An exposed helical aspartate, ringed by hydrogen bonds from a nanobody loop, marks this site on the ribonuclease P protein component of Mesorhizobium japonicum.

Target sequence: MGQNPKRLLKRAEFLAVRRGEKRRGRFFLVEVLDRGDGGVPRVGYTVTKKVGNAVVRNRVRRRLKEAVRVHAADDMVPGNDYVIVGRDDALRAPFGQLKAELSRRFRGTR

Starting nanobody: QLQLVESGGGLVQAGGSLRLSCTASGRGFLMGWFRQGPGKEREFVALITSRRGRTYYADSVKGRFTISRDNAKNTLYLQMNSLKSEDTAVYYCAAWGFEPVTGDIEQYWGKGTRVTVSS

Structure prediction before any mutation:
Amino acid sequence: MGQNPKRLLKRAEFLAVRRGEKRRGRFFLVEVLDRGDGGVPRVGYTVTKKVGNAVVRNRVRRRLKEAVRVHAADDMVPGNDYVIVGRDDALRAPFGQLKAELSRRFRGTR
Amino acid sequence: QLQLVESGGGLVQAGGSLRLSCTASGRGFLMGWFRQGPGKEREFVALITSRRGRTYYADSVKGRFTISRDNAKNTLYLQMNSLKSEDTAVYYCAAWGFEPVTGDIEQYWGKGTRVTVSS
Repeated sequence: MGQNPKRLLKRAEFLAVRRGEKRRGRFFLVEVLDRGDGGVPRVGYTVTKKVGNAVVRNRVRRRLKEAVRVHAADDMVPGNDYVIVGRDDALRAPFGQLKAELSRRFRGTR
Repeated sequence: QLQLVESGGGLVQAGGSLRLSCTASGRGFLMGWFRQGPGKEREFVALITSRRGRTYYADSVKGRFTISRDNAKNTLYLQMNSLKSEDTAVYYCAAWGFEPVTGDIEQYWGKGTRVTVSS
């Protein structure tokens, strides 16, 4: 039996990533912090309030989580923490484009 | 729930080789090996990603250990060459996946397999 899922980032860790490198994508912003420890990568999600109400923001969050789960997670670098900042463009982005852009931002390609 | 079962541990002479196996019941986006030596904290040994097969190694094992995966058998391997007494440890297979409802990263550990390197 596996352990219960951890919250990937506690509040202090989340805030530290928010001060790290910014990798701007077409549909979202990815913030990255290298912890320097080579450990398992972690990922957090936030969606700005201007995107919409709670229902809309939860839908955006779910789309980003799914894109990470099925595709982009493979591009996360050990030792890194990531925060994905969802924007309104993420709601309507074709899922294939969402996946590909996240992968590029996780790898760090320009 | 992902189940992980390690095998292949044992007693080996310094300079020798050993191959560890880990059979998995399912999929993770990242899998790897960690170890815990006597009186030490558990430490990273090697990691491999599921889709692209990228590998990462701790500096202490780089060039001596090779992580690999057989997708048909759902089996992860650690080939350990040029073993040193410092490699004595319990070796744990680990995997990370996503909980389908929450999307949180779940981690799974095997029970470990003991490797003893004698001089």

That aspartate is the target's Asp74, and beside it Asp75 forms salt bridges with binder arginines. Residues are numbered sequentially along each chain, not by an antibody scheme. All structures and outcomes here are computed, and none has been checked by experiment.

## Round 1: V101T

V101T leaves predicted affinity about the same and is not kept. Neither valine nor threonine makes steady contact with the target, so the added hydroxyl has no evident partner.

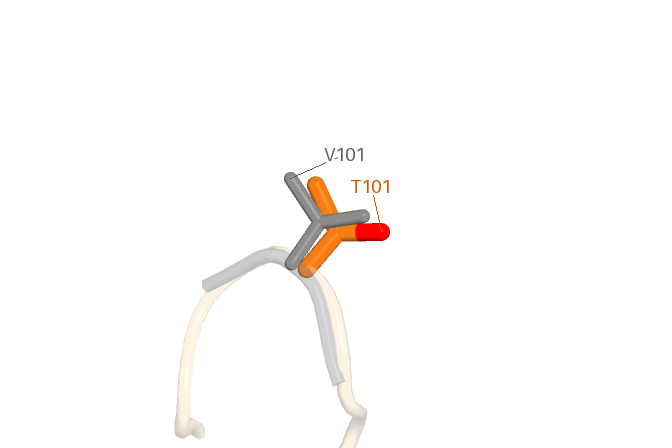
V101T, with the old side chain gray and the new one orange; target residues, blue in other close-ups, are too distant to appear. Only one of the repeated predictions is pictured each time, with dashes for its possible hydrogen bonds; some don't hold up in repeat predictions, and the text doesn't count them.

## Round 2: I105V

Predicted affinity falls with I105V. The binder's Ile105 rests against target Leu8, whereas the valine variant cannot be placed reliably. In this background, losing a methyl group may weaken a hydrophobic contact. Isoleucine stays.

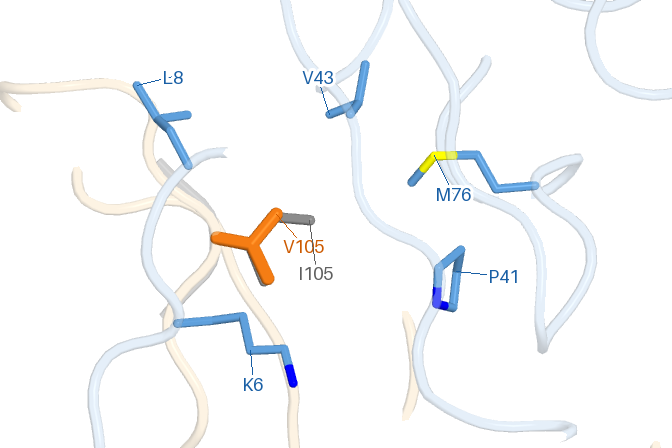
I105V among target Lys6, Leu8, Pro41, Val43 and Met76.

## Round 3: F29M and I105V

Together, F29M and I105V are disfavored by the calculation and dropped. The binder's Phe29 lies against target Ala73 and Met76, and its Ile105 against Leu8, but the variant's binding mode is uncertain. Since I105V alone is already unfavorable, methionine's effect is unclear.

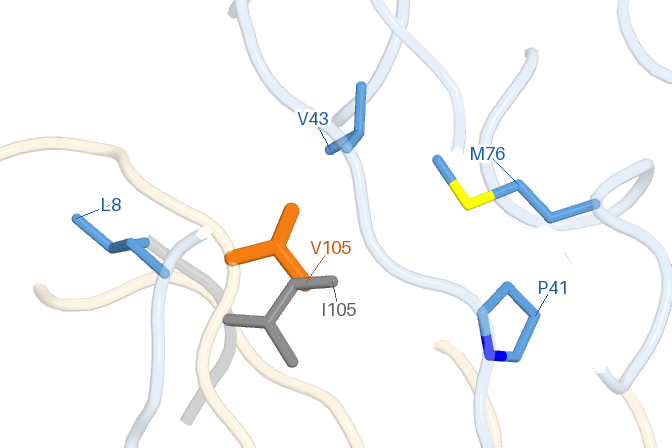
I105V beside target Leu8, Pro41, Val43 and Met76.

## Round 4: R51S and R52G

With R51S and R52G, predicted affinity falls. Both binder arginines form salt bridges with target Asp75 and backbone hydrogen bonds to Asp74, and Arg51 also contacts target His71. No dependable arrangement emerges without them. Lost charge pairing is a plausible cause, though the substitutions are not separated, and both arginines remain.

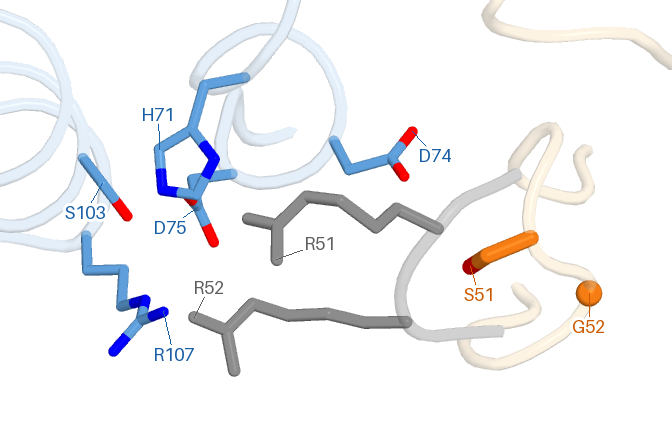
R51S and R52G with target His71, Asp74, Asp75 and Arg107.

## Round 5: V101S

V101S makes no appreciable difference to the calculation, and valine is retained. Serine, like threonine, finds no lasting contact, suggesting that this position tolerates small side chains of either polarity.

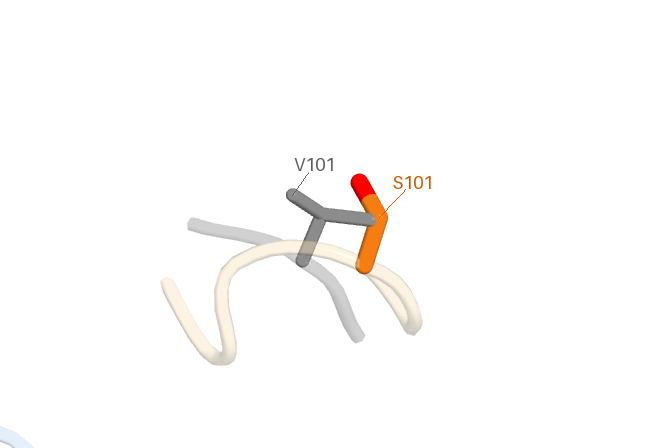
V101S, with no target residue near enough to draw.

## Round 6: D104R

The calculation disfavors D104R, so aspartate stays. The binder's Asp104 only grazes target Lys6, and the arginine variant has no trustworthy placement. A positive charge may be unwelcome beside this basic stretch of the target.

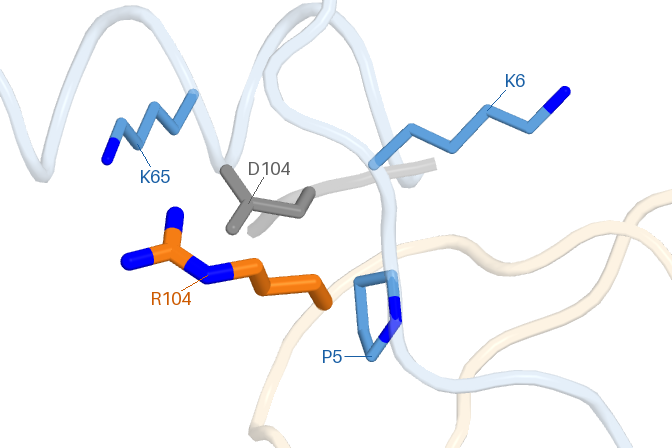
D104R laid onto the earlier design's pose, near target Pro5, Lys6 and Lys65.

## Round 7: L47N and R51F

Predicted affinity holds level with L47N and R51F, and neither is adopted. Binder position 47 goes from packing against target Pro78 to skimming it. Phe51 keeps the backbone bond to target Asp74 but gives up His71 and Asp75. Elsewhere, binder Thr102 loses its bond to target Lys65, while binder Phe44 gains contact with Gly38, perhaps offsetting some losses.

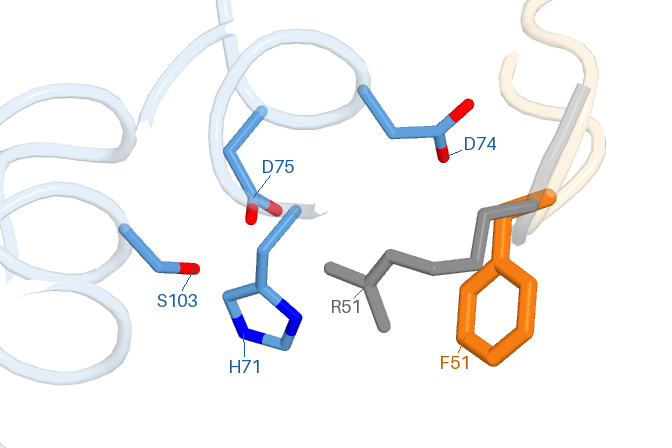
R51F near target His71, Asp74, Asp75 and Ser103.

## Round 8: S50K and R54Q

The pair S50K and R54Q is neutral in the calculation and is set aside. Lys50 merely brushes target Asp74, where serine makes a backbone hydrogen bond, and Gln54 lacks arginine's salt bridge to Asp75. That bridge seems dispensable, possibly because other binder arginines lie nearby.

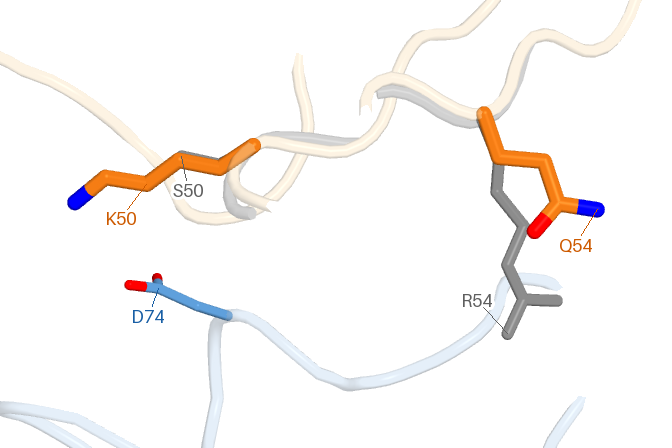
S50K and R54Q near target Asp74, with the old binder laid onto the new pose.

## Round 9: F98I and E99S

Predicted affinity rises with F98I and E99S, giving a new best design so far. Ile98 preserves phenylalanine's packing against target Val68 and Arg69, though not Ala73, and Ser99 lightly touches Arg69 where glutamate has no steady partner. The binder's Pro100 now meets Arg69 too, and its Ile105 gains packing and a backbone hydrogen bond with target Lys6. Smaller side chains may let the loop settle closer, but neither substitution can be credited alone.

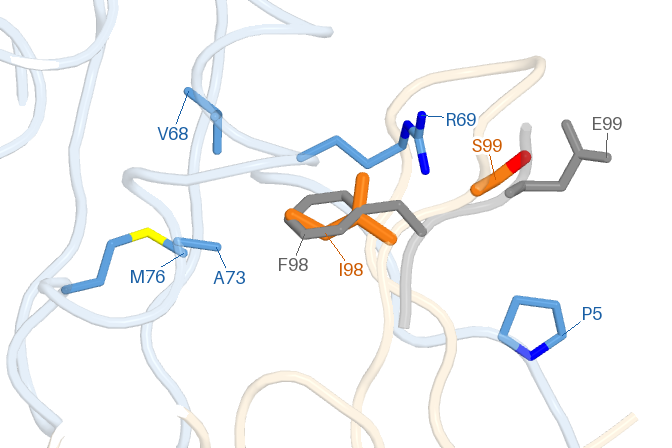
F98I and E99S with target Pro5, Val68, Arg69, Ala73 and Met76.

## Round 10: W96F

W96F is favored by the calculation and carried forward. Either ring sits against target Val40, but with phenylalanine the binder's Phe29 reaches Pro41 and its Ile98 reaches Ala73. The smaller ring probably allows a snugger hydrophobic fit, outweighing the lost hydrogen bond from binder Arg51 to target His71.

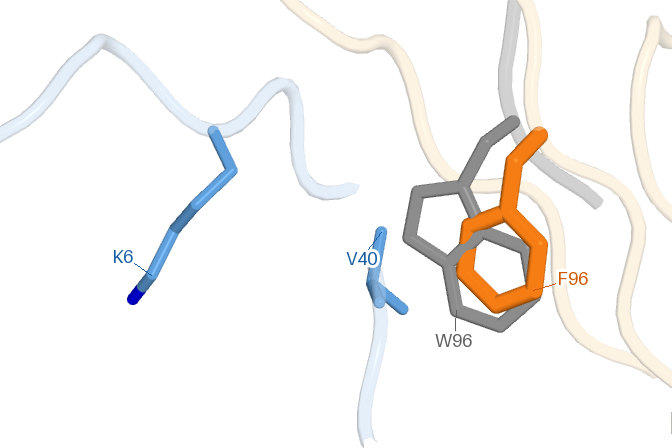
W96F beside target Lys6 and Val40.

## Round 11: I105V and Q107G

Combining I105V with Q107G makes predicted affinity rise sharply, and both join the best design so far. Beforehand, binder Ile105 and Gln107 pair their backbones with target Lys6 and Asn4, respectively. Afterwards, Val105 lightly touches the target's Val40 to Arg42 stretch, Val43 and Met76, and Gly107 has no steady contact. Binder Phe34 gains packing against Val40, and binder Gly103 a backbone hydrogen bond to target Tyr45.

The loop appears to trade its hold on the target's N-terminal backbone for a better seat nearby. Since I105V is unfavorable in the starting design, valine's value seems to depend on its surroundings, perhaps on glycine's flexibility.

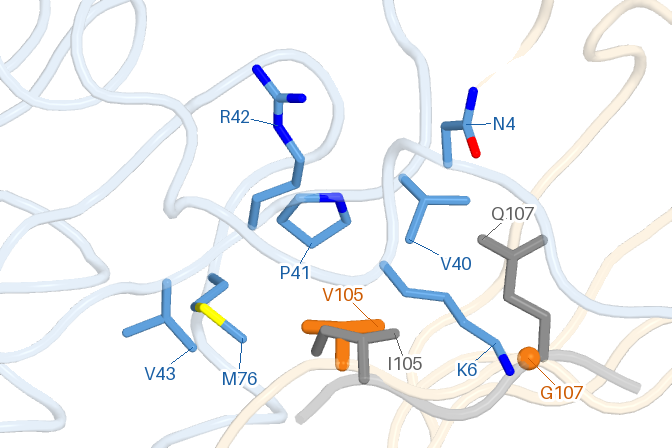
I105V and Q107G with target Asn4, Lys6, Val40 through Val43, and Met76.

## Round 12: D104N and G107I

D104N with G107I is strongly disfavored by the calculation and discarded. The binder's Asp104 by now forms a salt bridge with target Arg7, which neutral asparagine replaces with glancing contacts. Ile107 presses against target Lys6 and Val40, while binder Phe34 loses Val40. Either the missing charge or the added bulk could be responsible.

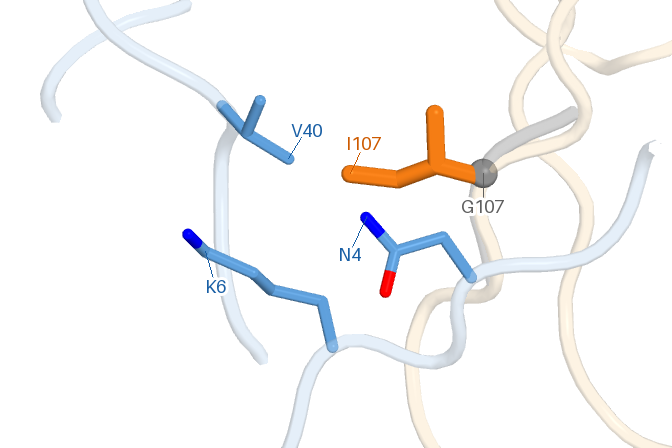
G107I near target Asn4, Lys6 and Val40.

## Round 13: F96W and T102D

Predicted affinity falls steeply with F96W and T102D, so neither is kept. Trp96 still meets target Val40, and Asp102 preserves the backbone bond to target Lys65. However, binder Phe29 loses Pro41 and Asp74, and binder Phe34 loses Val40. The larger ring may hold its neighbors away, consistent with round 10, although aspartate could contribute.

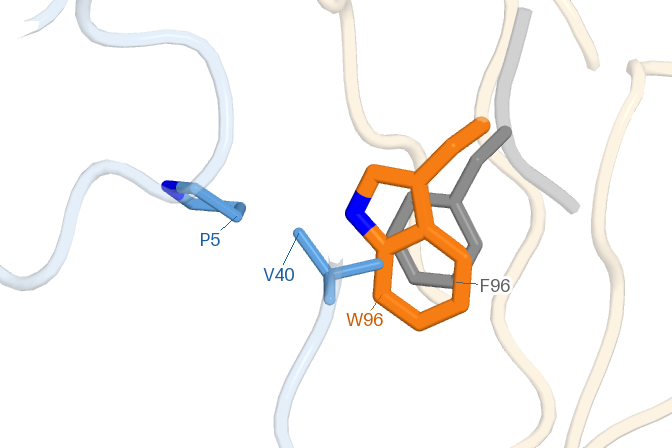
F96W beside target Pro5 and Val40.

## Round 14: R52G and G107E

R52G and G107E bring a large fall in predicted affinity and are rejected. Gly52 gives up arginine's backbone bond to target Asp74 and salt bridge to Asp75, though binder Arg54 steps in at both residues. Glu107, like glycine, has no steady partner, so the contacts do not explain the size of the fall.

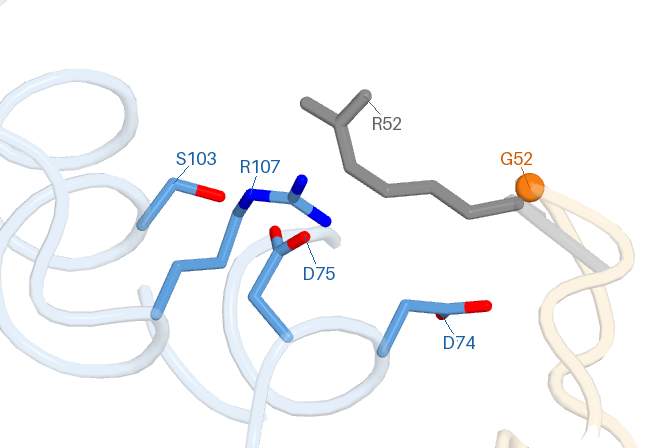
R52G with target Asp74, Asp75, Ser103 and Arg107.

## Round 15: G107T

On its own, G107T is heavily disfavored by the calculation, and glycine stays. Threonine adds a backbone hydrogen bond with target Gln3, and binder Thr49 gains a bond to Asp74, yet binder Phe34 again leaves Val40. This isolates position 107: glycine matters without a steady contact of its own, probably by permitting a loop shape that supports packing elsewhere.

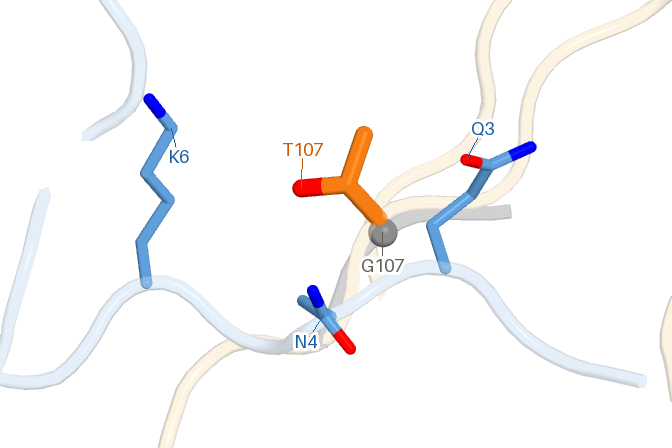
G107T near target Gln3, Asn4 and Lys6.

## Round 16: V105I and G107E

Under V105I and G107E, predicted affinity falls, leaving the best design so far unchanged. Backbone pairing with target Lys6 and Asn4 returns, and Glu107 adds a salt bridge to Lys6. Meanwhile, binder Leu30, Phe34 and Ile98 lose target Pro41, Val40 and Val68, respectively. The new polar bonds apparently do not repay the lost hydrophobic packing.

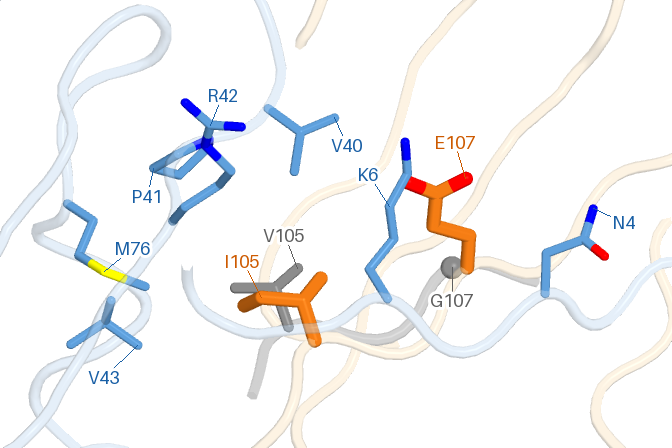
V105I and G107E with target Asn4, Lys6, Val40 through Val43, and Met76.

## Round 17: R52G and D104Y

R52G with D104Y leaves predicted affinity essentially unchanged and is not carried forward. Gly52 loses arginine's contacts with target Asp74, Asp75 and Arg107. Tyr104 exchanges the salt bridge to target Arg7 for packing against Leu8, Gly44 and Tyr45. Both substitutions may be harmless, or their effects may cancel; the result hints that G107E drives the fall in round 14.

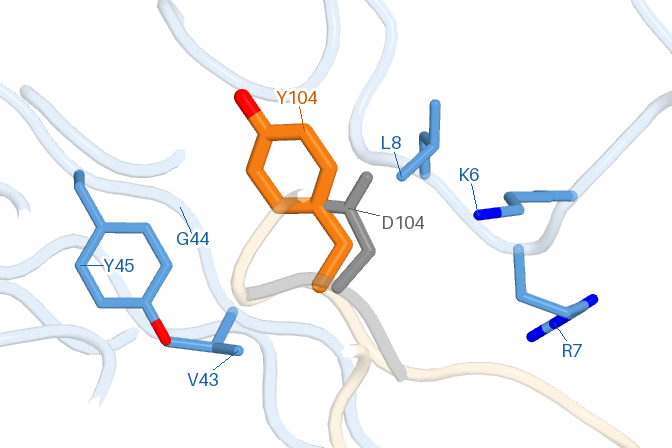
D104Y among target Lys6, Arg7, Leu8, Val43, Gly44 and Tyr45.

## What the target wants

The best design overall comes from round 11 and carries W96F, F98I, E99S, I105V and Q107G. Its predicted affinity is far above that of the start, and its interface is modelled with confidence.

Final nanobody: QLQLVESGGGLVQAGGSLRLSCTASGRGFLMGWFRQGPGKEREFVALITSRRGRTYYADSVKGRFTISRDNAKNTLYLQMNSLKSEDTAVYYCAAFGISPVTGDVEGYWGKGTRVTVSS

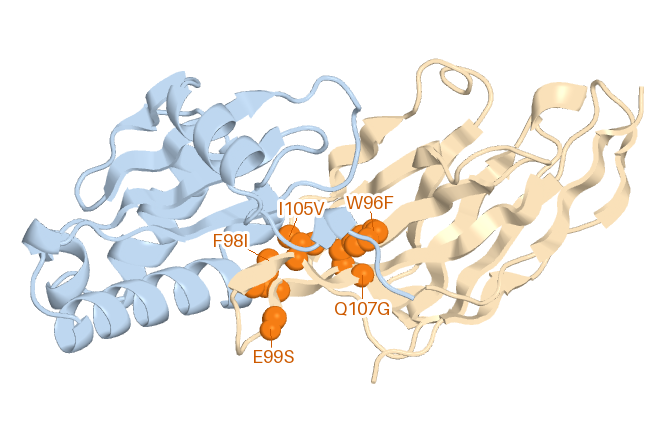
The final complex, with the target pale blue, the binder pale orange and side chains that differ from the start as orange spheres.

The predictions favor a closely fitted hydrophobic center: binder Phe34 and Phe96 against target Val40, Phe29 and Leu30 against target Pro41, and Ile98 and Pro100 along the target helix around Arg69. They prefer phenylalanine to tryptophan at binder position 96, and glycine at 107 when valine occupies 105.

Around that center, the favored design offers backbone hydrogen bonds from binder positions 50 to 52 to target Asp74, with arginine near Asp75, though no single arginine appears indispensable. The binder's backbone at 102 and 103 bonds to target Lys65 and Tyr45. Binder position 104 accepts aspartate facing target Arg7, or possibly tyrosine, while 101 tolerates valine, threonine or serine.

The calculations argue against removing binder Arg51 and Arg52 together, placing arginine at 104, or gaining bonds to the target's N-terminal backbone at the expense of packing around its Val40.